# Fitting a nanobody to actinodefensin-associated protein B

How can a protein loop cover a greasy surface without stranding the polar groups mixed into it? Our site, on actinodefensin-associated protein B from Promicromonosporaceae, poses that problem. Its helices offer leucines and a tryptophan among threonines and a histidine, beside a strand whose backbone can make hydrogen bonds.

Target: MALRYRLADQVTSTPTPDGGSVLIDVARDRVYALNPTAAALLCTLVEGPGGPIPDIVERIARQDDTQAATWTEHLRTTLLGGRLIQEAGA

Starting nanobody: QVQLVETGGGLVQAGGSLRLSCAASGSTFSIKVMGWFRQAPGKEREFVATINVISGRTYYADSVKGRFTISRDNGKNMVYLQMHSLKPEDTAIYYCAASRADFAFMPEDYDYWGQGTQVTVSS

Predicted complex (target, then binder):
């Protein structure tokens, strides 16, 4: 697994008032809605290991200590497969 | 406006099987994720399973993996939870939930909720 990720060059992110975000793929003219949990998990992918851990992610880990990692992995593979994120260099 | 109605709950012996159904009606075009949560007496509502109704991708709580299967019908108006190898600890009210977001994990991520259906597993 790569250490960090970044939004693909054609993708922009806009925060929403509820704490989520909207990803816009301008090359494919598509819009993706991320609820606050998904937006927080994306932040962990961008920050990489050792970055700040959002409160939502800590709450998930308290209920099931592998669940945050599982959901982060599902988000990562889905966004990579859709070319919405890409590996970032160190 | 979306209305969700669960059916299929009931009393079953441990080791048994049960199939829950969730019918969605109203402005369902905007729904991207549907899922099941459950709440036992005195506990918080917990995640069980979710399905992205566009892609078909599924996710499960560790406690139900291998025993429960979430699925959908064509047209994305019905979602099912097939439960096998039921245990007394599966006893809860099961809620169907739906989200307009492409990813939804926590109860707070869901926009619409059903009224719930009781599942009781006796030993």
């Amino acid at each position: 697994m790569a250490l960090r990720y970044r939004l693909a060059d054609q993708v922009t992110s806009t925060p929403t008032p509820d704490g989520g975000s909207v990803l816009i793929d301008v090359a494919r003219d598509r819009v993706y809605a991320l609820n606050p949990t998904a937006a927080a998990l994306l932040c962990t992918l961008v920050e990489g290991p050792g970055g700040p851990i959002p409160d939502i992610v800590e709450r998930i880990a308290r209920q099931d200590d592998t669940q945050a990692a599982t959901w982060t992995e599902h988000l990562r593979t889905t966004l990579l497969g859709g070319r919405l994120i890409q590996e970032a260099g160190a | 406006q979306v209305q969700l109605v669960e059916t299929g709950g009931g009393l079953v012996q441990a080791g048994g099987s049960l199939r829950l159904s969730c019918a969605a009606s109203g402005s369902t075009f905007s729904i991207k994720v549907m899922g099941w949560f459950r709440q036992a007496p005195g506990k918080e509502r917990e995640f069980v399973a979710t399905i992205n109704v566009i892609s078909g991708r599924t996710y499960y709580a560790d406690s139900v993996k291998g025993r429960f299967t979430i699925s959908r019908d064509n047209g994305k108006n019905m979602v099912y939870l097939q439960m096998h190898s039921l245990k007394p600890e599966d006893t809860a009210i099961y809620y169907c939930a739906a989200s307009r977001a492409d990813f939804a994990f926590m109860p707070e991520d869901y926009d619409y909720w059903g009224q719930g259906t009781q599942v009781t597993v006796s030993s």

The structures and binding effects here are a model's educated guesses, and none has been measured. Numbering runs sequentially along each chain, without an antibody scheme. Each mutant is built on the running best and compared with it, and only improvements are carried forward.

## 1. Y59W/E108A

Can the binder trade a charge for a bigger ring? Its Tyr59, in CDR2, rests on target His74, while Glu108, in CDR3, forms a salt bridge with target Arg59.

Prediction: Affinity is essentially unchanged, so the starting design stays. Trp59 reaches target Trp71 as well as His74, and Ala108 makes no lasting contact. Either the salt bridge matters little or the replacements offset each other.

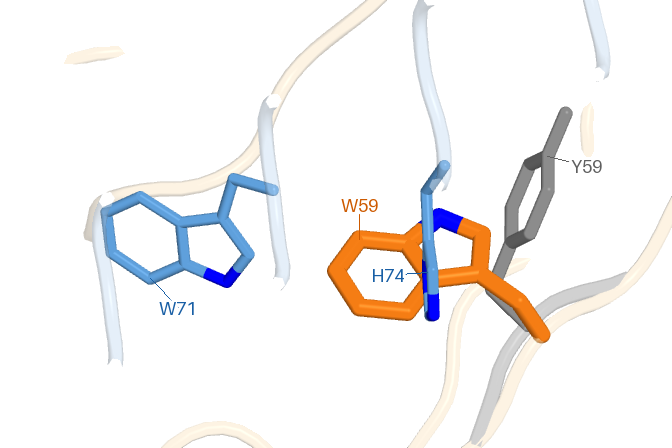
Y59W by target Trp71 and His74, with the old binder overlaid on the new pose; old side chains are gray, new ones orange and target residues blue. Throughout, dashed lines are the polar contacts of just the one model drawn; a bond that most other predictions lack is treated as absent in the text.

## 2. F103W

Is there room for a larger aromatic in CDR3? Binder Phe103 sits against target Leu34, Leu75, Thr78 and Leu79.

Prediction: The mutant comes out far ahead and becomes the running best. Trp103 keeps those contacts, adds target Tyr32 and hydrogen-bonds to Thr78, with a backbone bond to Asn35. The indole probably fills this leucine-lined patch better while supplying a donor for its polar edge.

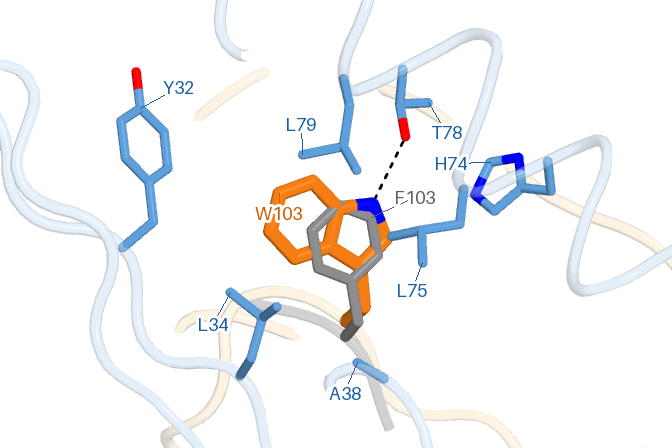
F103W among target Tyr32, Leu34, Leu75, Thr78 and Leu79.

## 3. D109N

What happens when an acid becomes an amide? Binder Asp109, in CDR3, touches target Asn35 and hydrogen-bonds to Thr37.

Prediction: Affinity falls sharply, and no reliable pose emerges. Asparagine is nearly the same size, which suggests that the carboxylate's charge or its ability to accept hydrogen bonds matters.

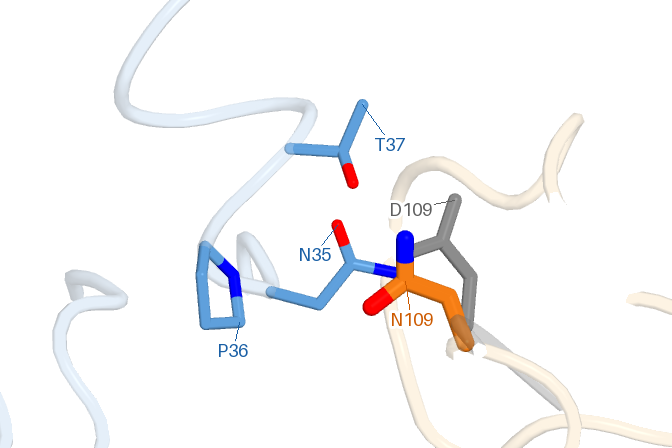
D109N laid onto the earlier pose, by target Asn35, Pro36 and Thr37.

## 4. Y59L/D109T

Would smaller side chains suit these positions? Binder Tyr59 now lies against target Trp71 and His74, and Asp109 meets Asn35 and Thr37.

Prediction: This pair is expected to bind much worse, with its placement uncertain. Losing the carboxylate could be enough to explain that, so leucine cannot be judged separately.

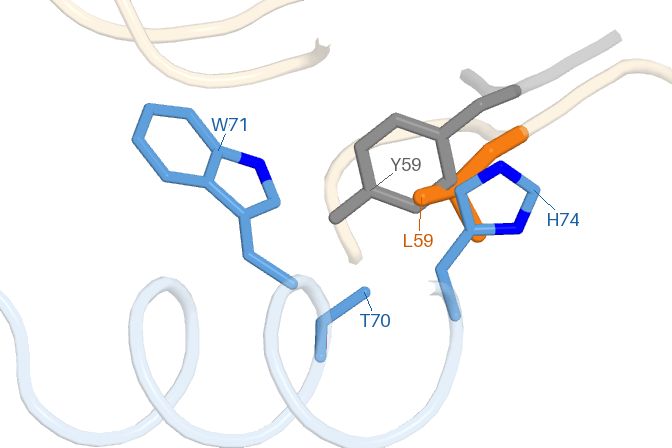
Y59L near target Thr70, Trp71 and His74.

## 5. Y59H/A101E

How do an imidazole and an added acid fare? Binder Tyr59 contacts target Trp71 and His74, while Ala101, in CDR3, nestles against Asn35.

Prediction: The mutant lands far behind, without a convincing pose. Glutamate may crowd the target's loop, though either replacement could be responsible.

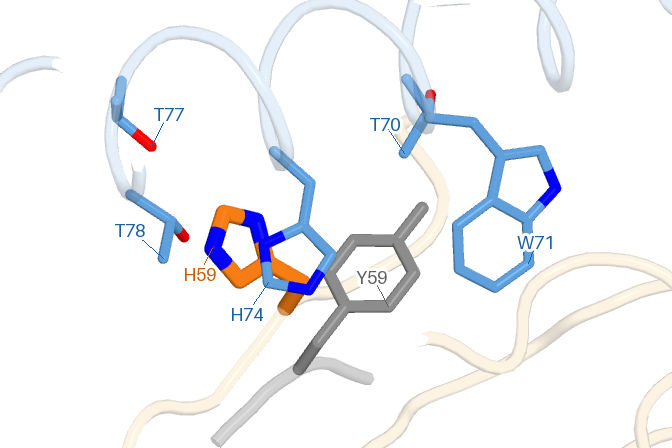
Y59H near target Trp71, His74 and Thr78.

## 6. D109W

Can a broad ring stand in for a hydrogen bond? Binder Asp109 bonds to target Thr37, next to Asn35.

Prediction: Computed affinity drops steeply, and the model cannot settle on a complex. Tryptophan adds bulk and, like the other replacements here, removes the carboxylate that this polar spot seems to favor.

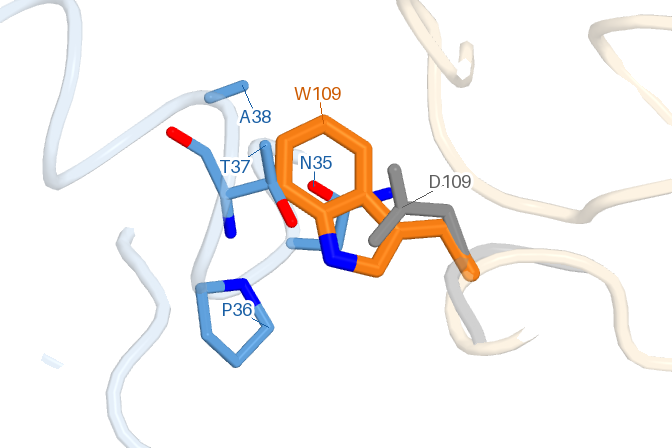
D109W laid onto the earlier pose, by target Asn35, Thr37 and Ala38.

## 7. W103Y

Are polar aromatics interchangeable? Binder Trp103 covers target Tyr32, Leu34, Leu75 and Leu79, and both touches and hydrogen-bonds to Thr78.

Prediction: Tyrosine is expected to bind far worse and yields no dependable pose. Since phenylalanine docks here, the smaller ring is an incomplete explanation. The hydroxyl may end up among leucines without a partner.

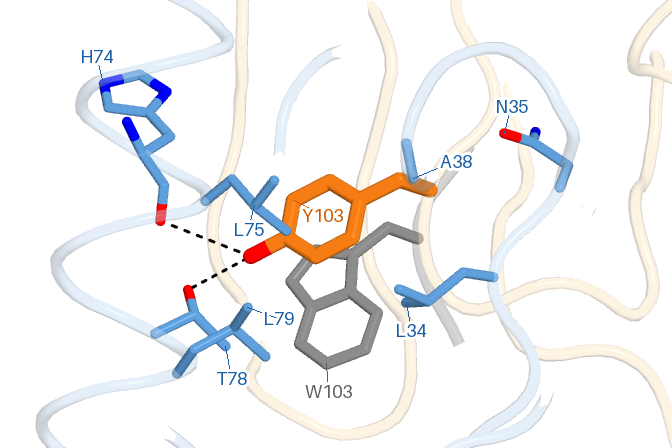
W103Y among target Leu34, Leu75, Thr78 and Leu79.

## 8. F105W

What does enlarging the neighboring aromatic do? Binder Phe105, in CDR3, lies between target helices, touching Thr37, Ala38, Leu41, Trp71 and His74.

Prediction: Affinity falls. Trp105 keeps most of that packing, reaches target Leu75 and hydrogen-bonds to His74. The contacts do not explain the loss, though the larger ring may fit with some strain.

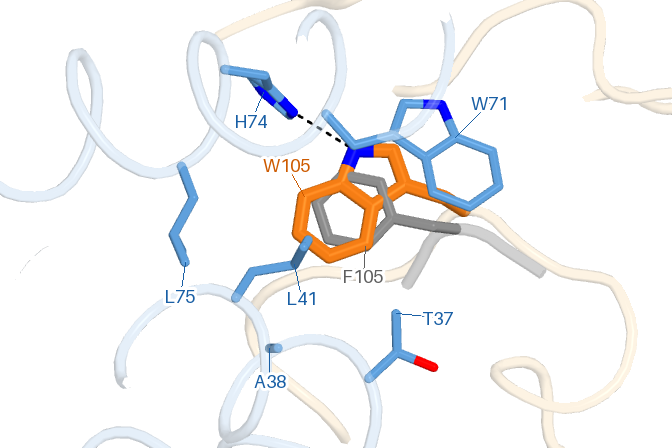
F105W among target Ala38, Leu41, Trp71, His74 and Leu75.

## 9. R57F/M106P

What if rings replace two flexible side chains? Binder Arg57, in CDR2, leans on target Thr78, and Met106, in CDR3, spans Thr37, Arg59, Ile60 and Trp71.

Prediction: The mutant comes out ahead and is the new running best. Phe57 still meets Thr78, Pro106 keeps Thr37 and Trp71, and binder Asp109 gains a hydrogen bond to target Asn35. Proline may stiffen the loop, and phenylalanine may suit threonine's methyl group, but neither can take sole credit.

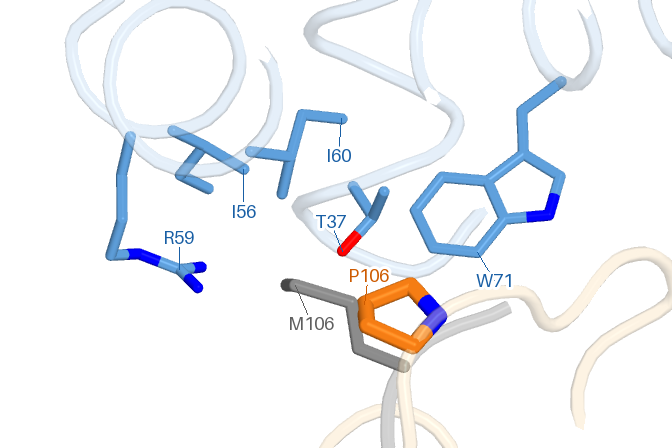
M106P near target Thr37, Arg59, Ile60 and Trp71.

## 10. W103V/F105K

Can a branched side chain and a cation do the aromatics' work? Binder Trp103 covers the target's leucine patch, and Phe105 contacts Ala38, Leu41 and Trp71, among others.

Prediction: Affinity plunges, and no credible pose remains. Valine probably leaves a gap and lysine puts charge in greasy surroundings, although their effects cannot be separated.

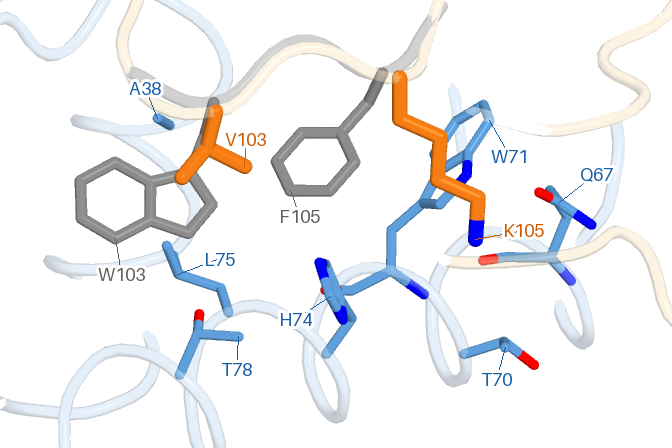
W103V/F105K laid onto the earlier pose, by target Ala38, Trp71, His74 and Leu75.

## 11. Y59T

How does a short alcohol compare with a phenol? Binder Tyr59 now spreads across target Thr70, Trp71 and His74.

Prediction: Threonine is expected to bind better, and it joins the running best. Thr59 touches only His74 but hydrogen-bonds to it. Binder Phe47, in the framework, gains target Gln67 and Pro106 reaches Ile60, while Trp103 stops packing against Thr78. A well-placed hydroxyl and a small shift in seating may outweigh the ring's coverage.

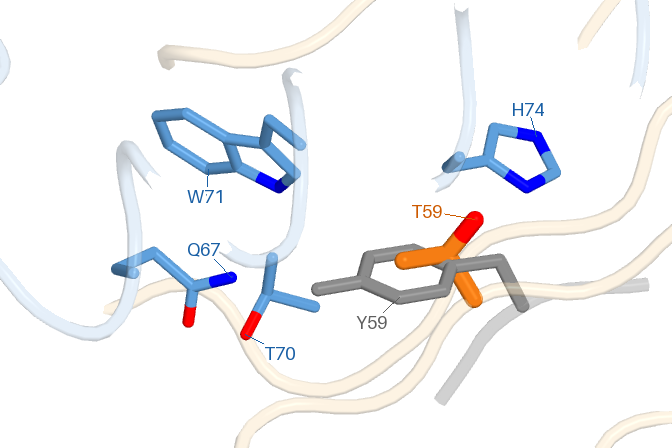
Y59T near target Thr70, Trp71 and His74.

## 12. P106E

Would an acid suit a position near the target's Arg59? Binder Pro106 rests on target Thr37, Ile60 and Trp71.

Prediction: The mutant finishes far behind. Glu106 does form a salt bridge with Arg59, but loses Thr37. Placing charge against Ile60 and Trp71, where nonpolar methionine and proline both fit, probably costs more than the bridge returns.

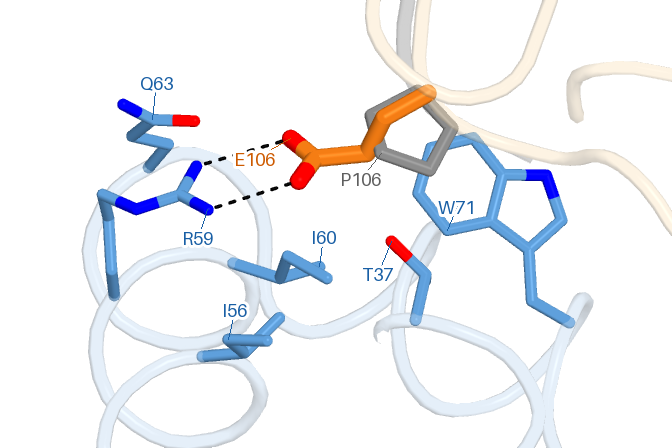
P106E near target Thr37, Arg59, Ile60 and Trp71.

## 13. A101R

Is there space for a long cation beside the target's loop? Binder Ala101 touches Asn35 there.

Prediction: Arginine is expected to bind much worse, with no trustworthy placement. The mutant carrying glutamate here also falls far behind, so size may matter more than the sign of the charge.

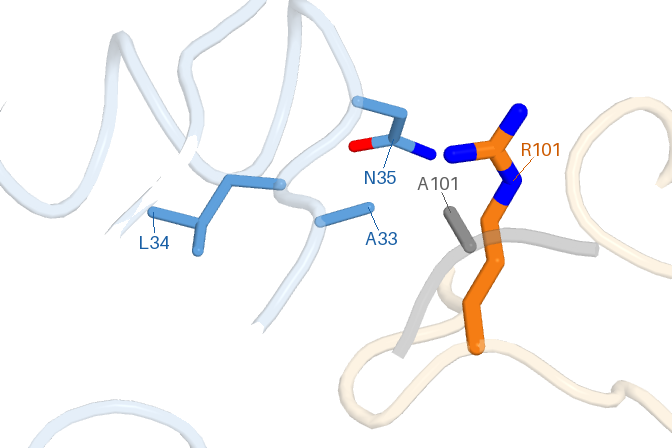
A101R beside target Ala33, Leu34 and Asn35.

## 14. D102A

Does the side chain matter where backbones pair? Binder Asp102, in CDR3, touches target Tyr32 and hydrogen-bonds to Ala33's backbone through both its own backbone and its side chain.

Prediction: Affinity falls heavily, leaving the pose unresolved. Alanine could still pair backbones, so the loss points to the acid, which may help position the loop.

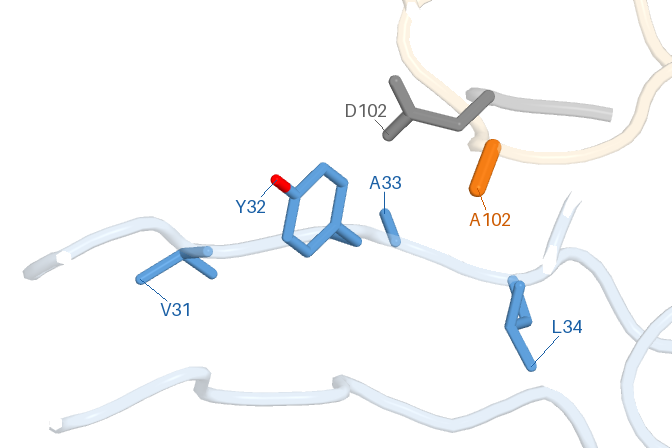
D102A along target Val31, Tyr32, Ala33 and Leu34.

## 15. D102E

What about lengthening that acid? Binder Asp102 lies along the target's strand at Tyr32 and Ala33.

Prediction: The two are about level, and aspartate stays. Glu102 has no persistent target contact, while binder Phe57 picks up target His74 and Thr77, and binder Arg45 makes a backbone hydrogen bond to target Gln63. These may compensate, but the contacts do not show why glutamate is tolerated when alanine is not.

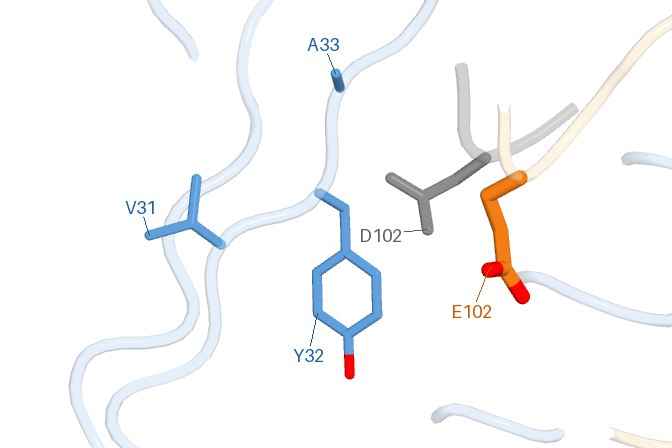
D102E along target Val31, Tyr32 and Ala33.

## 16. D109N

Does the amide behave differently in the updated binder? Its Asp109 now hydrogen-bonds to both target Asn35 and Thr37.

Prediction: Once again, affinity falls sharply. Asn109 loses those bonds and touches target Pro36 instead, while binder Thr59 loses its bond to His74. The carboxylate appears to help seat the whole interface.

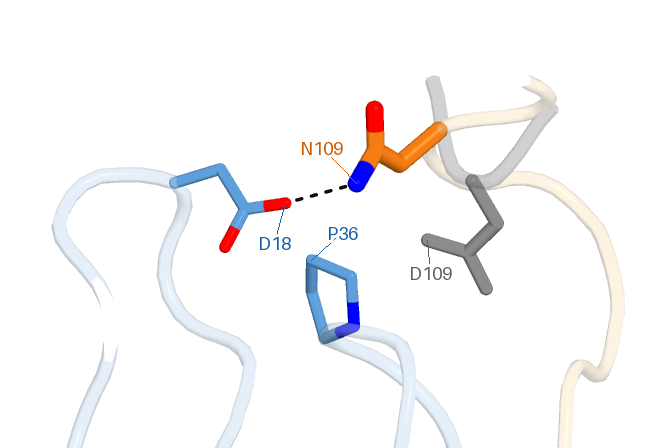
D109N near target Asp18 and Pro36, with the old binder overlaid on the new pose.

## What this target wants

The best design carries R57F/Y59T/F103W/M106P. It has a confidently modelled interface and is predicted to bind far better than the start.

Best design: QVQLVETGGGLVQAGGSLRLSCAASGSTFSIKVMGWFRQAPGKEREFVATINVISGFTTYADSVKGRFTISRDNGKNMVYLQMHSLKPEDTAIYYCAASRADWAFPPEDYDYWGQGTQVTVSS

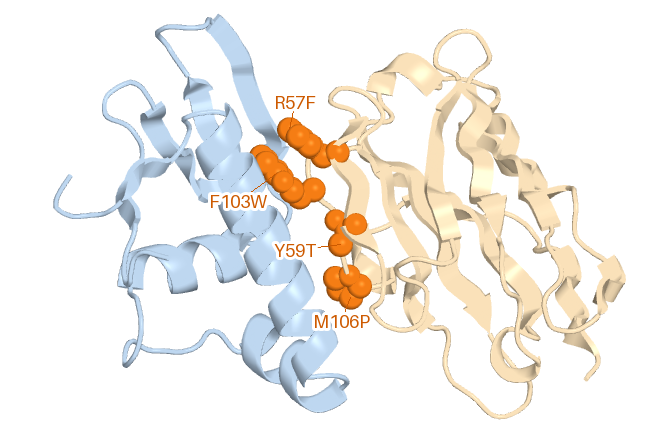
The final complex, with the target pale blue, the binder pale orange and changed side chains as orange spheres.

The predictions favor a nonpolar CDR3 core: tryptophan at binder position 103 for the target's leucine patch, phenylalanine at 105 between the helices, and a nonpolar residue such as proline at 106 against target Ile60 and Trp71. Around that core, they favor a small residue at binder position 101, an acid at 102 and aspartate at 109 for target Asn35 and Thr37. In CDR2, threonine at 59 suits target His74, while phenylalanine at 57 is supported only together with Pro106.

They argue against charge in the core, tyrosine at 103, tryptophan at 105, a long charged side chain at 101, and removing the acid at 102 or 109. An extra hydrogen bond or salt bridge seems to help only when the side chain carrying it also suits its surroundings.